A lone phenylalanine, the only aromatic residue at the site, sits in a loop beside a mostly helical surface of the target, a bacterial anti-sigma factor antagonist. The binder is an antibody Fv, numbered sequentially along each chain. All structures and binding effects here are inferred by computation, not observed.

Target: MQIQDRKVDDILVVQPLEKRIDASVATEFKGKMVDWINTGSTRIVLDLSNVDFIDSSGLGAIVSSLKTIGNNGDLVISGIKETVMSLFRLTRMNRVFQIFSSEQEAIQALSKR

Starting design: VH: QVQLVQSGAEVRKPGASVTVSCKTSGYTFKDSFIVWVRQAPGQGLEWMGVIFPGEDIEYFAQKFKGRVTLTRDTSTSTVFMELSSLRSDDTAIYYCARIVLEFDSDGYIKIQEFWGQGTLVTVSS VL: DIVMTQSPLSLPVTPGEAASISCRSSQSLSESEEKVDLDWYLQKPGQSPQLLIYLEKNRYTGVPHRFSGSGSGTEFTLKISRVEAEDVGVYYCMQIFGDPTFGQGTKVEIK

Folding the sequences together gives this model.
Amino acid sequence: MQIQDRKVDDILVVQPLEKRIDASVATEFKGKMVDWINTGSTRIVLDLSNVDFIDSSGLGAIVSSLKTIGNNGDLVISGIKETVMSLFRLTRMNRVFQIFSSEQEAIQALSKR
Amino acid sequence: QVQLVQSGAEVRKPGASVTVSCKTSGYTFKDSFIVWVRQAPGQGLEWMGVIFPGEDIEYFAQKFKGRVTLTRDTSTSTVFMELSSLRSDDTAIYYCARIVLEFDSDGYIKIQEFWGQGTLVTVSS
Amino acid sequence: DIVMTQSPLSLPVTPGEAASISCRSSQSLSESEEKVDLDWYLQKPGQSPQLLIYLEKNRYTGVPHRFSGSGSGTEFTLKISRVEAEDVGVYYCMQIFGDPTFGQGTKVEIK
Repeated sequence: MQIQDRKVDDILVVQPLEKRIDASVATEFKGKMVDWINTGSTRIVLDLSNVDFIDSSGLGAIVSSLKTIGNNGDLVISGIKETVMSLFRLTRMNRVFQIFSSEQEAIQALSKR
Repeated sequence: QVQLVQSGAEVRKPGASVTVSCKTSGYTFKDSFIVWVRQAPGQGLEWMGVIFPGEDIEYFAQKFKGRVTLTRDTSTSTVFMELSSLRSDDTAIYYCARIVLEFDSDGYIKIQEFWGQGTLVTVSS
Repeated sequence: DIVMTQSPLSLPVTPGEAASISCRSSQSLSESEEKVDLDWYLQKPGQSPQLLIYLEKNRYTGVPHRFSGSGSGTEFTLKISRVEAEDVGVYYCMQIFGDPTFGQGTKVEIK
């Protein structure tokens, strides 16, 4: 699974390069997120702008990452496409996650906290 | 066949708590979402909340925050809804519904939605 | 909360006639016109609710083509092109844009 990551101050920006976050990559994705969180990167922007499709396993990996952060940080989402947003609405995850239209808006929101 | 079986009818006094169970079968418990909806006698439907049992994450309608608790038991594939500080206007049929996402060969999302039979909770003094 | 207002509240129909149920929201149910956060449910007498239409226009599995959803902004319609006896029950719209809320219901019955 190809993922770009970069830091803006103490904020980690994670951008999957895969078009699909599904059962084939969900375990690897969760593992990378857990590793970042456990090594101190607990304020995260997940940029989904390259992602066309997420299945139940992919959604579970994203939700699991939020649970791993707990009260010790923030996980927000940016760049979500309408097909993926439909999944979030149907599962009510659009009410659980804070979602931004752009990576820059998400970074600005976390910077003010 | 997918079935949601709810616990039986309950009678409570004002101020008490009630727990309604919702047992699921036929799908992996971790890959589903359980929604709770109630319906007062002769009234419309009211959405209460949702639980993602695999990660034990929930979201509640504002009206019910502080009074509703959603929990799960993965070993029995059962979700529980507890409503506390009961009032007479909590008298209703309580439904659980399981939302399952399926993906077709082109990767588009299909929804499957399965409802429990309902549980009557009567709150009377 | 977003208030959903249905009309009519009671709709007697003759089998084979068309039926139309309106639902109006207190605010827009979409950020774009491509996806509308509105579902339609049917509750037949003595039964649990069942999903008919999700995200305004998508028929749930097994729902006949005589059911269709339309609308935009704050005004939405469920149409039944030819009502059959099995279509009797109470129809609800539900928005999922905010915390989910239902309309008050439209009772469809054979006259």

What does heavy-chain Ile57Thr do in CDR-H2?

Prediction: The mutant ranks lower than the starting design. Threonine still touches target Val63, but a smaller, polar side chain probably suits this hydrophobic helix residue less well.

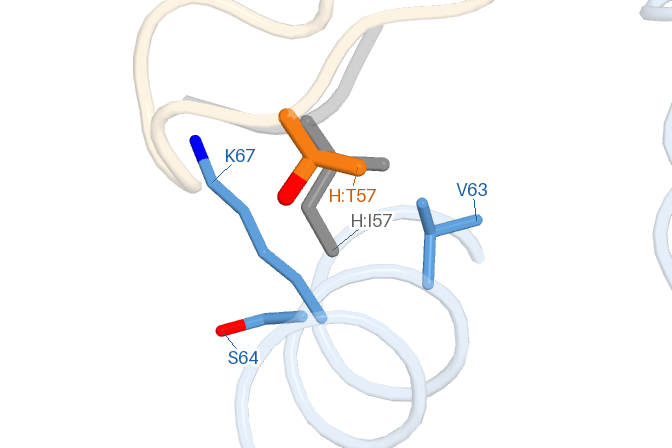
Heavy-chain Ile57Thr near target Val63, Ser64 and Lys67, with the old binder overlaid on the new pose (old side chain gray, new orange, target blue). In every panel, a dashed line is a polar contact in that particular model; the description keeps to bonds found in a majority of the models.

How does heavy-chain Asp56Asn/Tyr59Glu fare with light-chain Ile96Val?

Prediction: It ranks worse. Previously, Tyr59 lay against target Arg95, Ile96 met target Arg89, and Asp56 grazed target Lys67. The mutant cannot be placed reliably on the target, so its contacts offer no explanation and no single edit can be blamed.

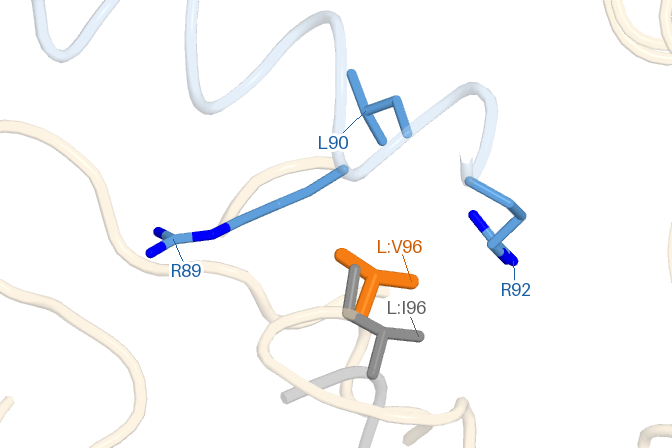
Light-chain Ile96Val with target Arg89, Leu90 and Arg92.

What comes of heavy-chain Phe103Tyr in CDR-H3?

Prediction: The edit is predicted to boost binding greatly, and this mutant becomes the running best. Phenylalanine rested on the target loop at Phe53, Ile54 and Asp55. Tyrosine keeps a ring there, reaches target Arg20 and Asp22, and hydrogen-bonds to the backbone of Phe53 and Ile54. Its hydroxyl likely satisfies polar groups that a bare ring cannot.

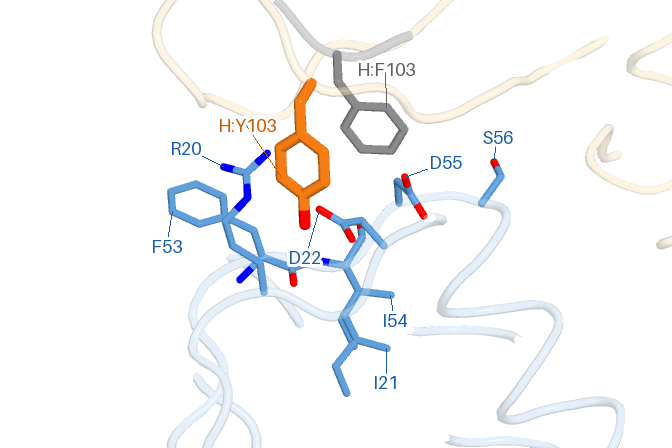
Heavy-chain Phe103Tyr beside target Arg20, Asp22 and Phe53 to Ser56.

What happens with light-chain Ile96Ser in CDR-L3?

Prediction: This mutant is inferior by the score. Serine retains the backbone hydrogen bond to target Arg92 but gives up isoleucine's packing against target Arg89 and Leu90, suggesting that nonpolar bulk matters here.

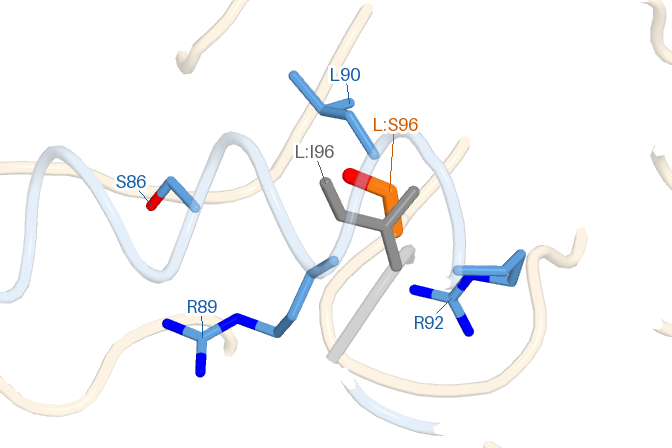
Light-chain Ile96Ser with target Ser86, Arg89, Leu90 and Arg92.

Where does heavy-chain Phe33Val/Asp56Trp/Ile109Lys rank?

Prediction: Far below the running best. In CDR-H1, Phe33 covered target Leu59, Thr91 and Met93, whereas valine reaches only Thr91. In CDR-H3, Lys109 gains a hydrogen bond to the target's Thr83 backbone but loses its Asp55 and Leu87. Residue 56 still only brushes target Lys67. Thinner hydrophobic contact is a plausible cause, though the edits cannot be separated.

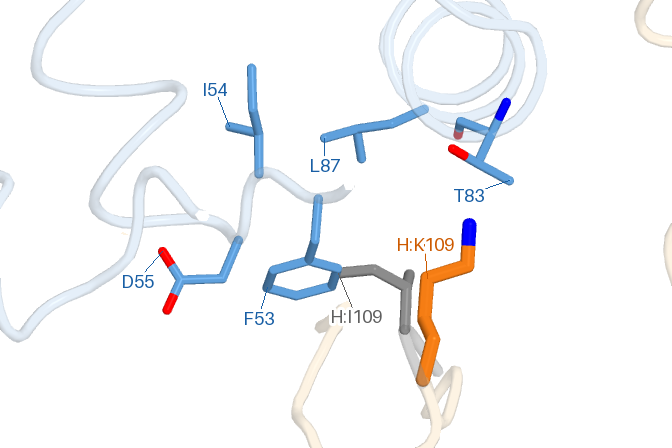
Heavy-chain Ile109Lys among target Phe53, Asp55, Thr83 and Leu87.

What is the effect of heavy-chain Phe52Leu/Ile99Val?

Prediction: The pair is predicted to diminish binding sharply. In CDR-H2, Phe52 spanned target Gly60 and Val63, while leucine meets only Val63. Shortening residue 99 removes a faint CDR-H3 contact with target Leu90. Either edit may leave a gap.

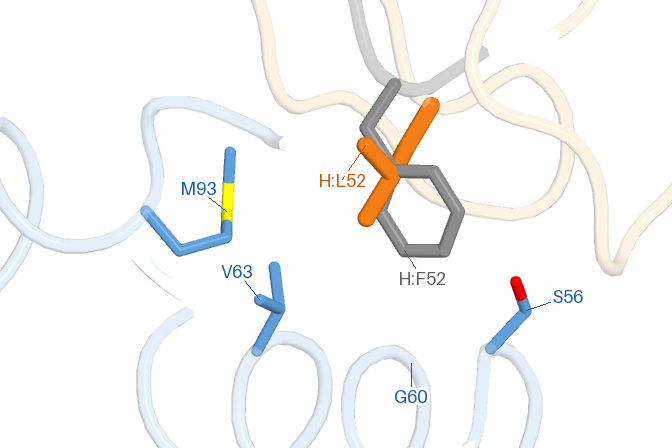
Heavy-chain Phe52Leu facing target Gly60, Val63 and Met93.

What about heavy-chain Phe33Trp with light-chain Asp37Asn?

Prediction: The ranking is about level, so the running best stands. Tryptophan keeps phenylalanine's contacts and adds target Ser56. In CDR-L1, asparagine removes a charge clash with target Glu82 but gives up a salt bridge to target Arg89 and a hydrogen bond to target Ser86. Gains and losses may cancel.

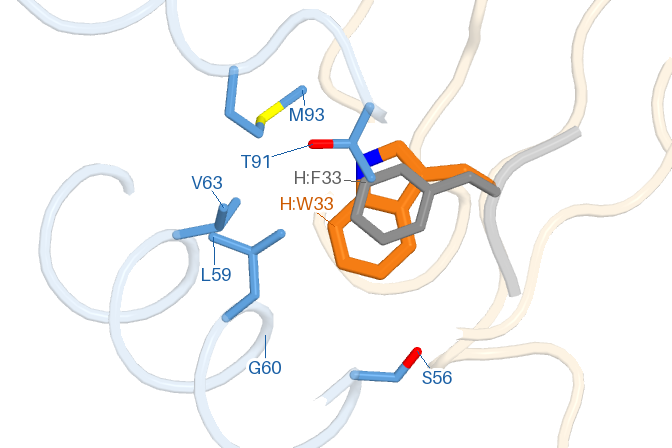
Heavy-chain Phe33Trp near target Ser56, Leu59, Thr91 and Met93.

How does heavy-chain Tyr103Leu/Tyr108Leu compare?

Prediction: It ranks lower. Leu103 still meets target Arg20 and Phe53, but tyrosine's hydrogen bonds and its contacts with target Asp22 and Asp55 disappear. Residue 108 loses only a glancing touch on target Phe53, so position 103 is the likelier cause.

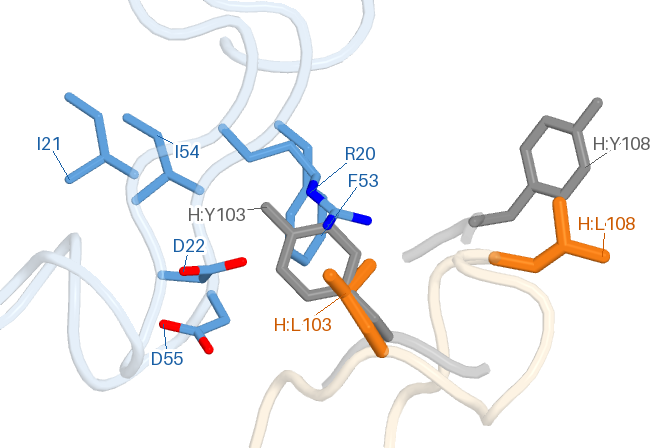
Heavy-chain Tyr103Leu/Tyr108Leu beside target Arg20, Asp22, Phe53 and Asp55.

What follows from heavy-chain Phe52Met with light-chain Asp37Tyr?

Prediction: The mutant ranks higher, and both edits carry forward. Tyr37 forfeits the salt bridge to target Arg89 but lies against it and target Ser86, and hydrogen-bonds to target Glu82, where aspartate placed a like charge. Met52 keeps target Val63 while losing target Gly60, and heavy-chain Asp56 gains a salt bridge to target Lys67. Turning repulsion into a hydrogen bond may help, but neither edit is tested alone.

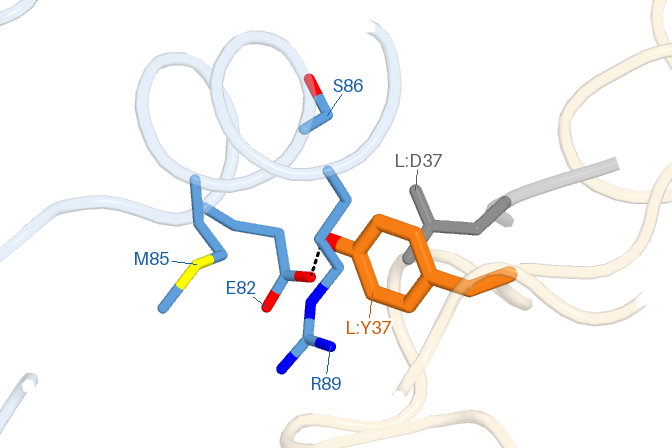
Light-chain Asp37Tyr with target Glu82, Ser86 and Arg89.

What does heavy-chain Asp56Gly do alongside light-chain Phe97Trp?

Prediction: Together they rank worse. Glycine loses both the salt bridge and the backbone hydrogen bond to target Lys67. Trp97, in CDR-L3, meets target Arg89 much as phenylalanine did but drops a backbone hydrogen bond to target Asn94. Either loss could matter.

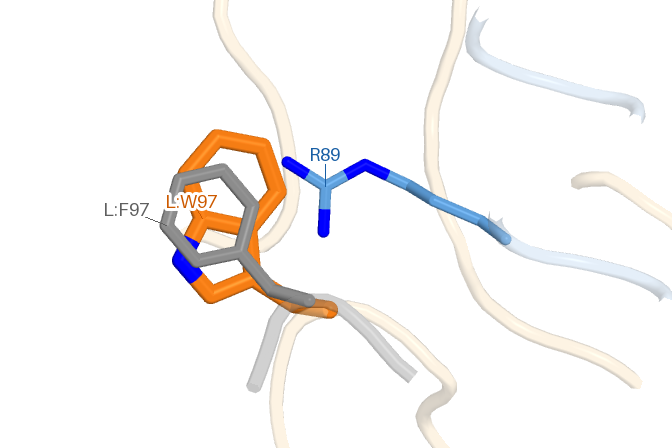
Light-chain Phe97Trp against target Arg89.

How does heavy-chain Glu55Val/Ile57Val/Gly107Asp perform?

Prediction: It is superior by the score and becomes the running best. Gly107 in CDR-H3 hardly reached target Phe53; aspartate rests on it and forms a salt bridge with target Arg20. Both valines stay on target Val63, although Val55 loses a hydrogen bond to target Ser64 and Val57 no longer reaches target Val96. The new charge pair is a plausible contributor, but the credit cannot be divided.

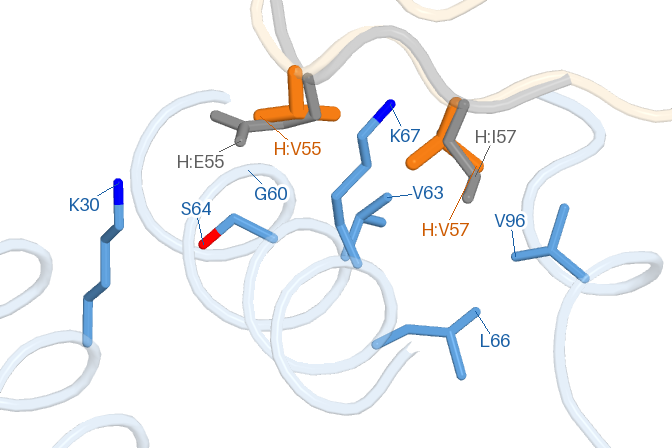
Heavy-chain Glu55Val/Ile57Val near target Val63, Ser64, Lys67 and Val96.

What does light-chain Ile96Ser do in this background?

Prediction: It ranks much worse. Packing on target Arg89 and Leu90 gives way to a backbone hydrogen bond with target Arg92. Heavy-chain contacts with target Met93 and Val96 also vanish, so isoleucine may help seat the wider interface.

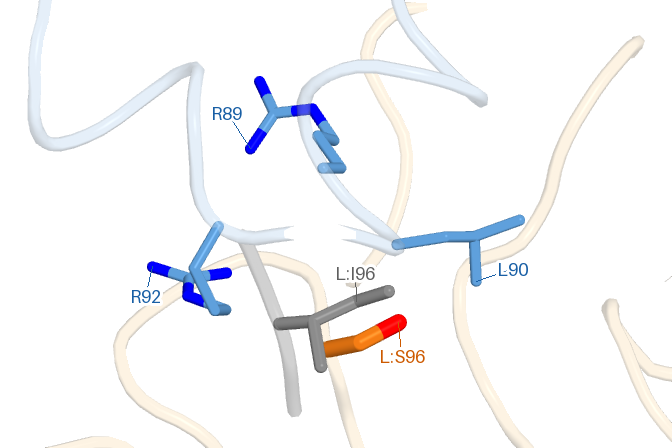
Light-chain Ile96Ser near target Arg89, Leu90 and Arg92.

And light-chain Ile96Ser/Phe97Trp?

Prediction: This pair is far inferior by the score. Serine only skims target Arg89, Leu90 and Arg92, while tryptophan repeats phenylalanine's contacts with Arg89. Since the serine edit alone fares similarly, it probably drives the drop, and the larger ring does not compensate.

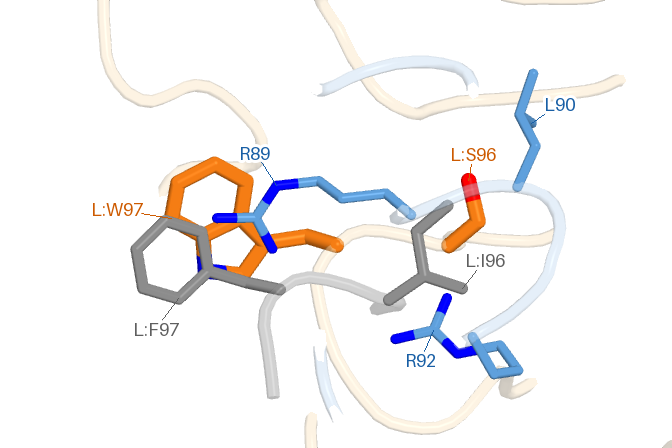
Light-chain Ile96Ser/Phe97Trp with target Arg89, Leu90 and Arg92.

What changes with light-chain Ser32Asn in CDR-L1?

Prediction: The ranking is essentially unchanged, and the edit is not kept. Serine's hydrogen bond to target Glu82 fades to a slight touch, while light-chain Glu34 comes against Glu82. That bond appears dispensable.

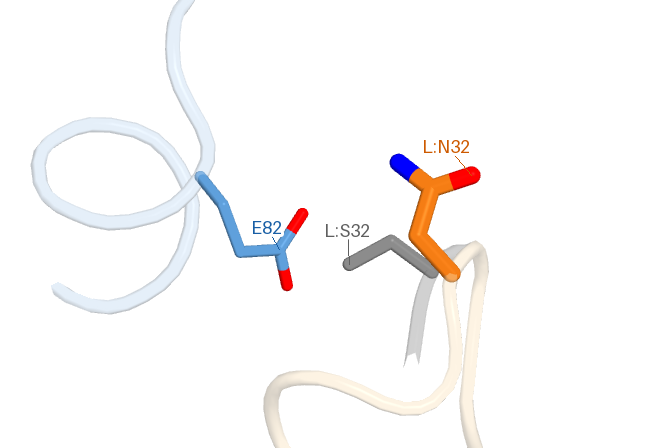
Light-chain Ser32Asn beside target Glu82.

The overall best design carries heavy-chain Phe52Met/Glu55Val/Ile57Val/Phe103Tyr/Gly107Asp and light-chain Asp37Tyr. It ranks far higher than the start, with a confidently modelled interface.

Final design: VH: QVQLVQSGAEVRKPGASVTVSCKTSGYTFKDSFIVWVRQAPGQGLEWMGVIMPGVDVEYFAQKFKGRVTLTRDTSTSTVFMELSSLRSDDTAIYYCARIVLEYDSDDYIKIQEFWGQGTLVTVSS VL: DIVMTQSPLSLPVTPGEAASISCRSSQSLSESEEKVYLDWYLQKPGQSPQLLIYLEKNRYTGVPHRFSGSGSGTEFTLKISRVEAEDVGVYYCMQIFGDPTFGQGTKVEIK

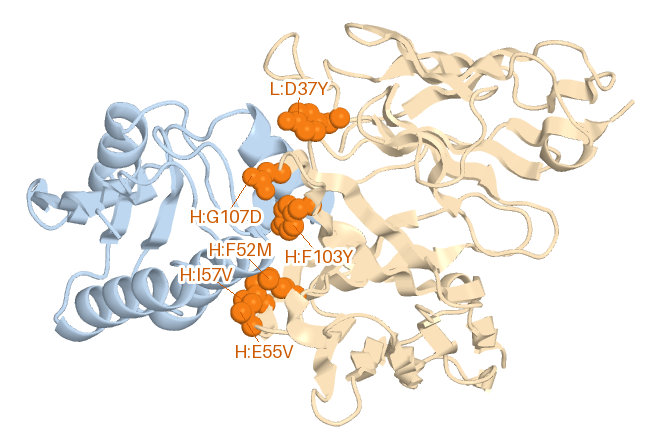
The final complex, with the target pale blue, the binder pale orange and side chains that differ from the start as orange spheres.

What does this target want from a binder?

The predictions most clearly favor two residues: heavy-chain Tyr103, offering a ring and a hydroxyl to the target's Phe53 loop, and light-chain Ile96, supplying nonpolar bulk against target Arg89 and Leu90. Between them, the target's hydrophobic helix faces appear to suit an aromatic at heavy-chain 33 and nonpolar side chains at heavy-chain 52, 57 and 109.

With less certainty, because the edits come in groups, the predictions favor heavy-chain aspartates at 56 and 107, opposite target Lys67 and Arg20, and a neutral hydrogen-bond donor, light-chain Tyr37, near target Glu82.

They argue against small polar residues at light-chain 96 or heavy-chain 57, and against losing the tyrosine at heavy-chain 103. Mutants that trim the hydrophobic contacts of heavy-chain 33 and 109 together, or of 52 and 99 together, also rank far lower.